# Side-chain changes at a nanobody interface with an Lrp/AsnC regulator

The target was an Lrp/AsnC family transcriptional regulator from a Candidatus Bathyarchaeota archaeon, possibly a single domain of it.

Target sequence: MLSRQINGYKKGLKMLVILNVFVDQKKGDKVVKELSKLPEIKDIYEVVGECDLIALASVNDMGEFREFLKNKALSIKGVKSAVTMVVSHIYKKDGKTTYE

Starting nanobody sequence: QVQLVESGGGLVQAGGSLRLSCAASGRTDSNMLFGWFRQAQGKEREFVATILWSIRATYYTNSVKGRFTISRDDATNTVYLQMNSLKPEDTAIYYCAASRWVLLGEPPKPEDIDYWGQGTQVTVSS

The two are predicted to dock like this:
């Protein structure tokens, strides 16, 4: 049976994290430029609402995410704070259902 | 830079209450995480309670749920920990903590914390 092999592949899956990023006044363009350079960041949106930017990060595990956040993302001049949420499951992506 | 100053610790009998205060000053932000950790002698520093300032979302370690309440005073950047029904196992140094980031739904780890207070001793006698 392939069930044991399937479980082994799940150990290599990326962890996705949504970042609600708050930036200093007038620093949004600079923060976007710096975030865009980070390979962990897959998407960046400037939004209207309580936070300034929403970004999607892809990392291998929680330890890597903590290191990425503290040493890379939060080190960007102009970033005030981040409220983050781990994606537990994707039901639809790019207009396509990921559930069979 | 953020400075955190705790007060309100002391000696209390089991079943009693204490209220800890943490005055935050410096460059604070409404989306920072504030909270309390504690360290009993010979043990690692452990999470107790947190509040995300802007939405007043609170989170508690299981052993204090129903007994401790974290809250804030909007005008003064002060965070409180009301500790009721105290037990000897609550004896520890209590540290105020703040971080520029939070992972919603997860307890914070000590390595996630950007700023620490000096700590205040709470001793619960039997």

Residues are numbered sequentially along each chain, without an antibody numbering scheme. The target site comprised a helical surface (M62, F65, R66, L69, K70, L74), strand residues F22 and K80 to V86, and loop residues D24 and V79. The binder's CDR3 paired with the K80 to V86 strand and reached the helical surface, while CDR1 lay near target F22, D24 and K80.

All structures and effects described here were computed, and none was measured. Each round altered the baseline, the best design up to that point.

## Round 1

D112→K reversed the charge of a CDR3 residue that formed a salt bridge with target R66. The change was predicted to make the nanobody bind far worse. The variant could not be placed reliably, perhaps because lysine and arginine repelled each other.

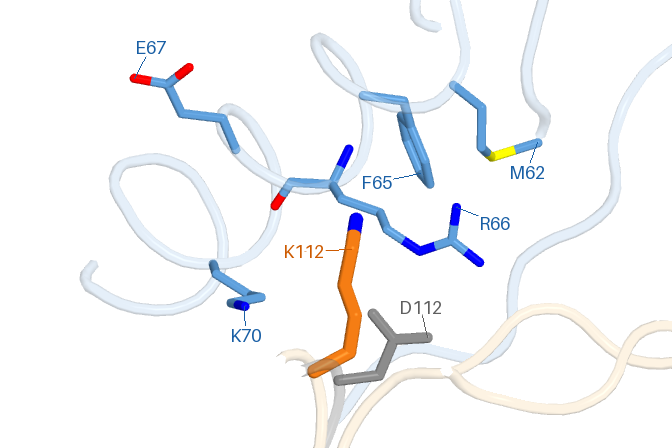
D112→K overlaid on the baseline pose near target R66 and K70, with the old side chain gray, the new one orange and target residues blue. Throughout, dashed lines are the polar contacts of just the one model drawn; a bond that most other predictions lack is treated as absent in the text.

## Round 2

L104→F enlarged a CDR3 residue that rested on target V83 and M85 and paired with the T84 backbone. Judged against the baseline, it conferred diminished predicted binding. Phenylalanine kept the pairing and M85 but lost V83, suggesting that a flat ring fitted this surface less well.

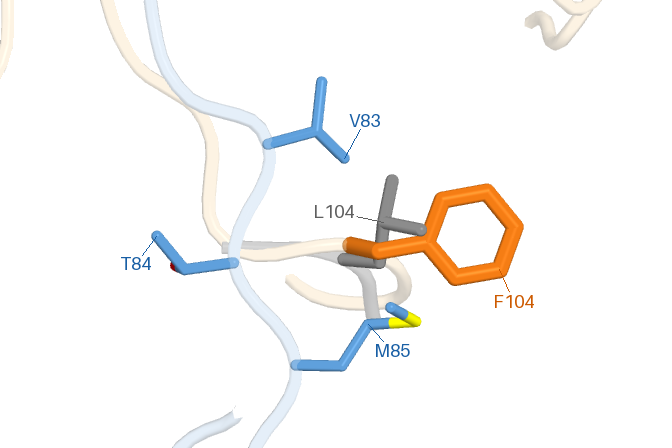
L104→F beside target V83, T84 and M85.

## Round 3

N31→L/W101→F changed a CDR1 residue touching target F22 and a CDR3 residue lying against target R66, L69, K70, L74 and A82. Relative to the baseline, the pair weakened the modelled association. L31 made no lasting contact, binder M32 took over F22, and F101 kept every partner except R66. Binder D29 and L103 also lost strand contacts, and neither change could be blamed alone.

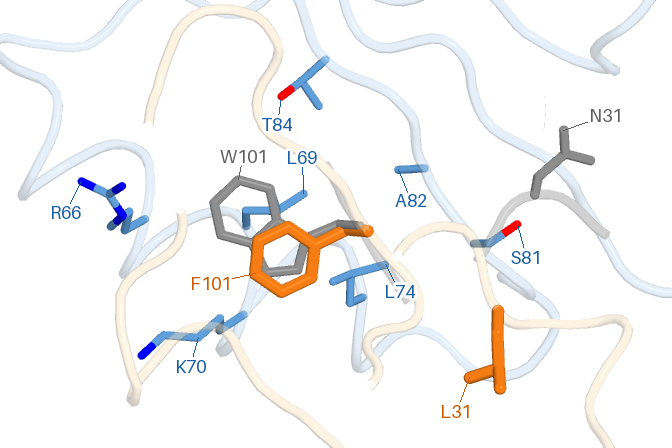
N31→L/W101→F with target R66, L69, K70, L74 and A82.

## Round 4

L103→N/L104→S made two CDR3 leucines polar. The first had contacted target M62 and T84 to V86, the second V83 to M85. The pair was predicted to make binding much worse. Both residues hydrogen-bonded to target T84, but their nonpolar packing vanished and binder W101 shifted away from target L74 and A82. Hydrogen bonds were apparently a poor substitute for hydrophobic burial.

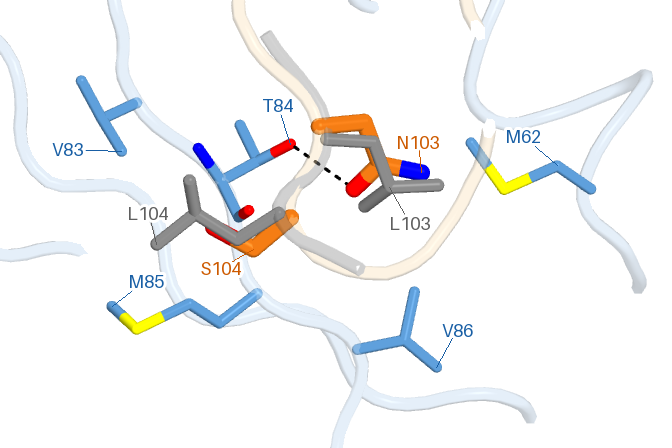
L103→N/L104→S with target M62 and V83 to V86.

## Round 5

N31→W/V102→N replaced the contact with target F22 and a CDR3 valine that touched target V83 and hydrogen-bonded to A82 and T84. Against the baseline, it conferred greatly diminished predicted binding. W31 added contacts with target E50 and V83, and N102 kept the valine's contacts, although binder D29 lost its salt bridge to target K80. The contacts did little to explain so large a decline.

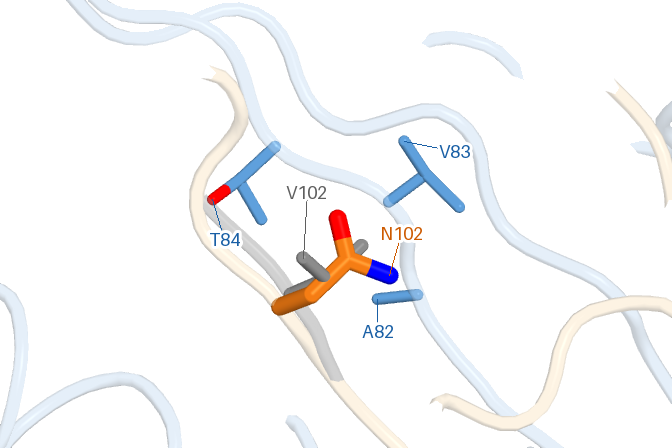
V102→N beside target A82, V83 and T84.

## Round 6

R100→I/L103→A removed a CDR3 arginine that hydrogen-bonded to the backbone of target L74 and V79, and shortened the leucine against target M62 and the strand. The pair sharply weakened the modelled association. No dependable pose emerged, plausibly because isoleucine's side chain cannot donate hydrogen bonds and alanine buries little surface.

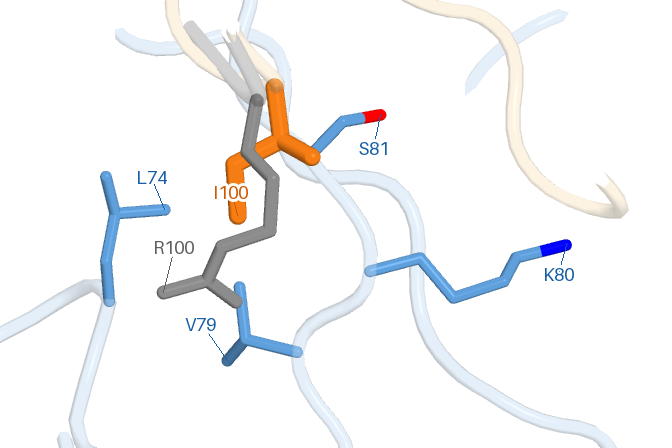
R100→I overlaid on the baseline pose near target L74, V79, K80 and S81.

## Round 7

K109→L/D112→Q neutralised two CDR3 residues beside target R66, one sharing its charge and one forming the salt bridge. The nanobody was predicted to bind worse. L109 lay against R66 and Q112 hydrogen-bonded to it, so losing the ion pair may have outweighed any relief from repulsion.

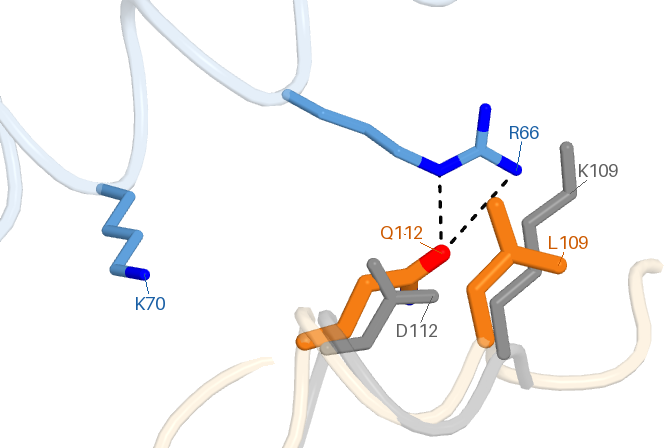
K109→L/D112→Q near target R66 and K70.

## Round 8

N31→Y/D112→Y put tyrosines in place of the residues contacting target F22 and R66. Judged against the baseline, it conferred essentially no change in predicted binding and was not kept. Y31 had no stable partner, but Y112 rested on R66 and binder M32 engaged target F22, S81 and V83. This packing may have offset the lost salt bridges of binder D112 and D29.

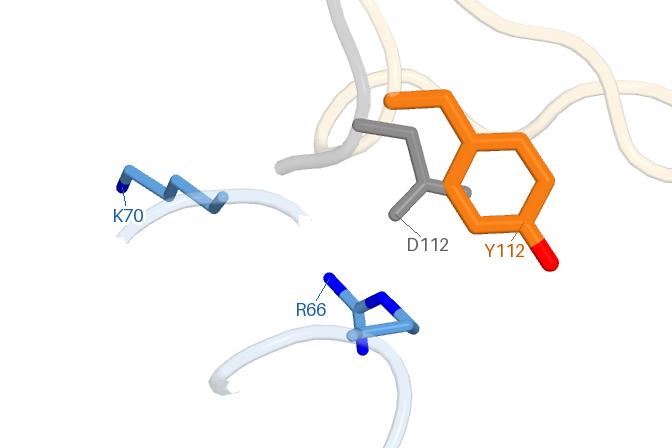
D112→Y near target R66 and K70.

## Round 9

L103→I moved the branch point of the side chain touching target M62, T84, M85 and V86. It strengthened the modelled association and became the baseline. Isoleucine faced the helix instead, contacting target M62, F65 and R66, while binder E106 reached M62 and the backbone of binder P107 bonded to R66. A closer fit to the helix apparently outweighed the loss of binder D29's bonds to target K80 and S81.

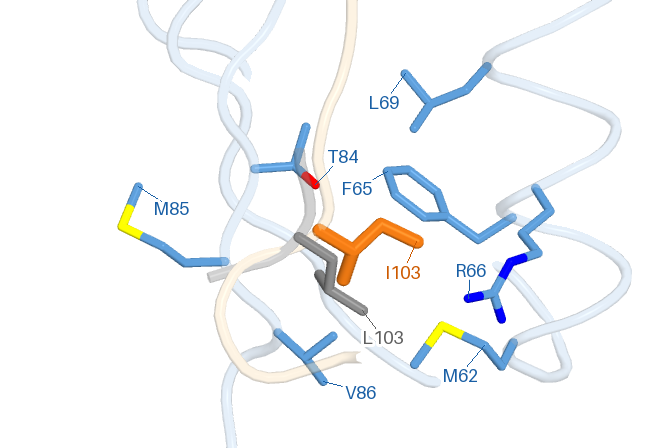
L103→I among target M62, F65, R66 and T84 to V86.

## Round 10

L104→F, now alongside I103, again replaced the leucine on target V83 and M85. It was predicted to make binding far worse. The V83 contact disappeared as before, and so did the bond from binder P107 to target R66, supporting the inference that the ring fitted poorly.

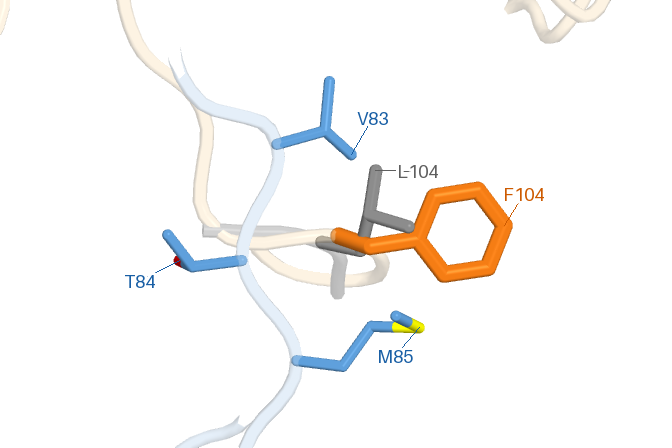
L104→F beside target V83, T84 and M85.

## Round 11

D112→N exchanged the carboxylate paired with target R66 for a similarly sized amide. Against the baseline, it conferred greatly diminished predicted binding. N112 only grazed R66, and binder W101 lost target K70. Charge probably mattered here because asparagine, unlike tyrosine, offered little packing in its place.

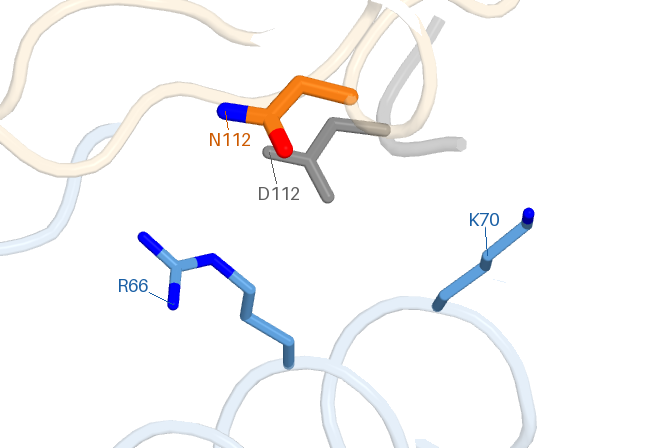
D112→N near target R66 and K70.

## Round 12

K109→L/E111→S changed the lysine beside target R66 and a CDR3 glutamate whose backbone bonded to target K70. Relative to the baseline, the pair strengthened the modelled association and was carried forward. Both contacts persisted, and binder D112 added packing against R66. Unlike round 7, the like charge was removed with the salt bridge intact, a plausible explanation, although S111 may have contributed.

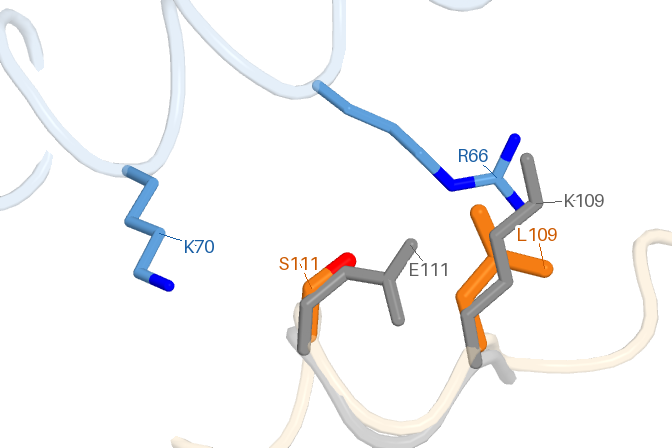
K109→L/E111→S near target R66 and K70.

## Round 13

R100→Y/V102→M replaced the arginine bonded to target L74 and V79 and the valine on target V83. The nanobody was predicted to bind much worse. M102 preserved the valine's contacts, whereas Y100 lay on target S81, keeping the A82 backbone pairing but losing L74 and V79. Those lost bonds were the likelier cause, though neither change was tested alone.

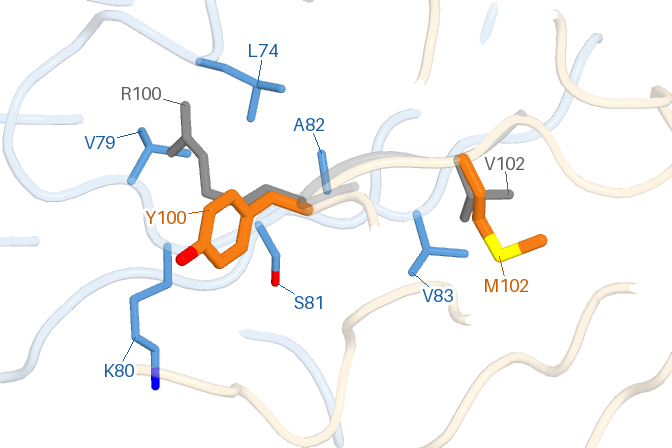
R100→Y/V102→M with target L74 and V79 to V83.

## Round 14

D29→S/W101→F shortened a CDR1 residue that by now only brushed target K80 and S81, and the tryptophan spanning target R66, L69, K70, L74 and A82. The pair conferred improved predicted binding and became the baseline. F101 gave up only R66, binder I103 gained target L69, and the backbone of binder N31 bonded to target S81, although a few other CDR3 contacts lapsed. The smaller ring may have left room for isoleucine, which was absent in round 3, but its effect was not separated from that of S29.

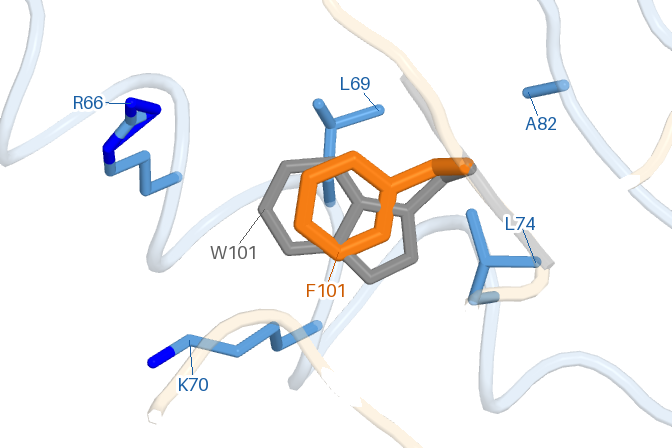
W101→F with target R66, L69, K70, L74 and A82.

## Round 15

F101→W/I103→L restored the starting residues at two positions that together covered target M62, F65, R66, L69, K70, L74 and A82. The reversal greatly weakened the modelled association. L103 returned to the strand, leaving target F65, R66 and L69, while W101 traded K70 for R66 and binder N31 lost its bond to target S81. This agreed with round 9 in suggesting that position 103 did better facing the helix.

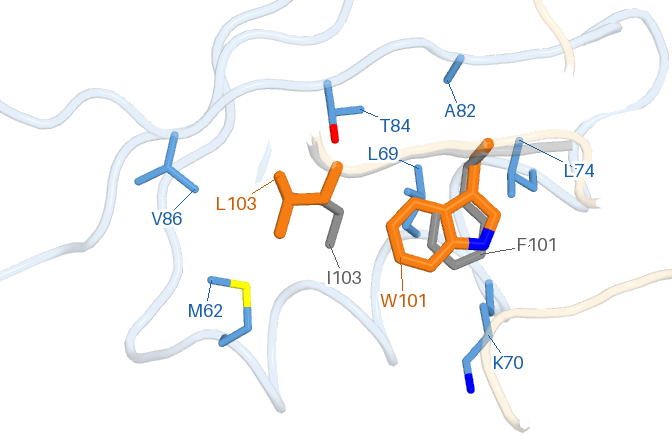
F101→W/I103→L with target M62, L69, L74, T84 and V86.

## Round 16

F101→Y/V102→P added a hydroxyl to the ring on target L69, K70, L74 and A82, and replaced the valine paired with the target strand. Binding was predicted to be far worse. Y101 kept only L69 and L74, P102 lost the A82 bond, and binder R100 released target L74 and V79. Proline lacks a backbone NH and probably disrupted the pairing, though the hydroxyl may also have interfered.

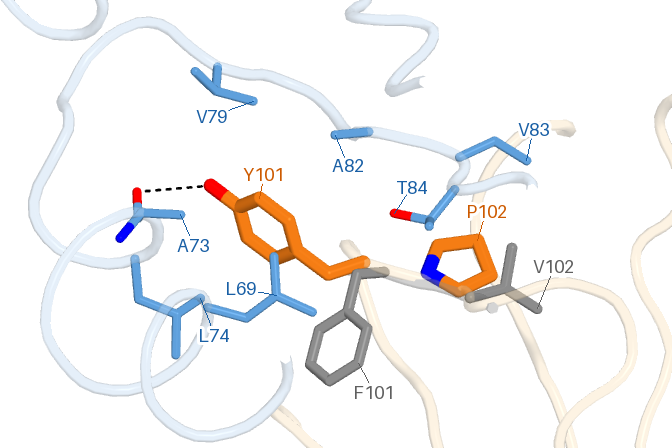
F101→Y/V102→P with target L69, L74 and A82 to T84.

## Round 17

N31→H/I103→M changed the residue contacting target F22 and S81 and the isoleucine on target M62, F65, R66 and L69. Judged against the baseline, it conferred greatly diminished predicted binding. M103 kept all four partners, but H31 lost the S81 bond and binder R100 lost its bond to target V79. Those losses, or methionine's greater flexibility, might have been responsible.

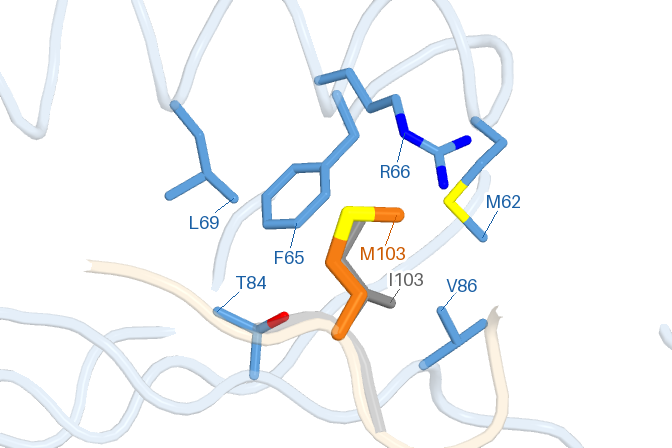
I103→M with target M62, F65, R66 and L69.

## The resulting design and the target's preferences

The best design, from round 14, carried D29→S/W101→F/L103→I/K109→L/E111→S. Its interface was modelled with confidence, and it was predicted to bind far better than the starting nanobody.

Final nanobody sequence: QVQLVESGGGLVQAGGSLRLSCAASGRTSSNMLFGWFRQAQGKEREFVATILWSIRATYYTNSVKGRFTISRDDATNTVYLQMNSLKPEDTAIYYCAASRFVILGEPPLPSDIDYWGQGTQVTVSS

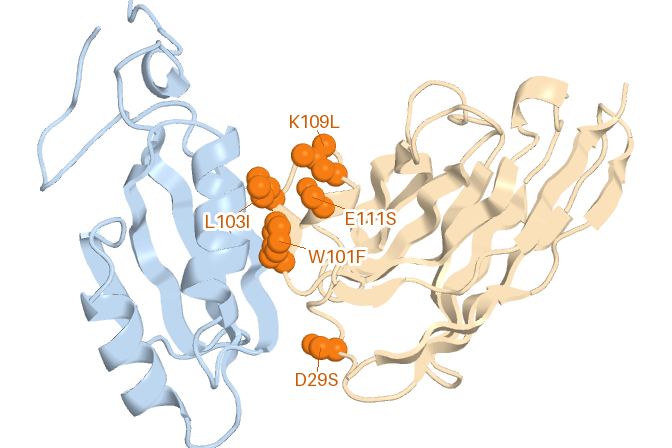
The final complex, with the target pale blue, the binder pale orange and side chains that differ from the start as orange spheres.

The predictions favored a CDR3 whose backbone at positions 100, 102 and 104 paired with target A82 and T84. They favored arginine at 100 to reach the backbone of target L74 and V79, valine at 102 and leucine at 104 against target V83, and phenylalanine at 101 with isoleucine at 103 against the helical surface. Near target R66, the preferred arrangement was aspartate at 112 with a nonpolar residue at 109. In CDR1, R27 paired with target D24, and no design replacing N31 improved on its baseline.

The predictions argued against lysine or asparagine at 112 and phenylalanine at 104. Proline at 102, polar residues at 103 and 104, and replacement of R100 also fared badly, although these were tested only in paired changes.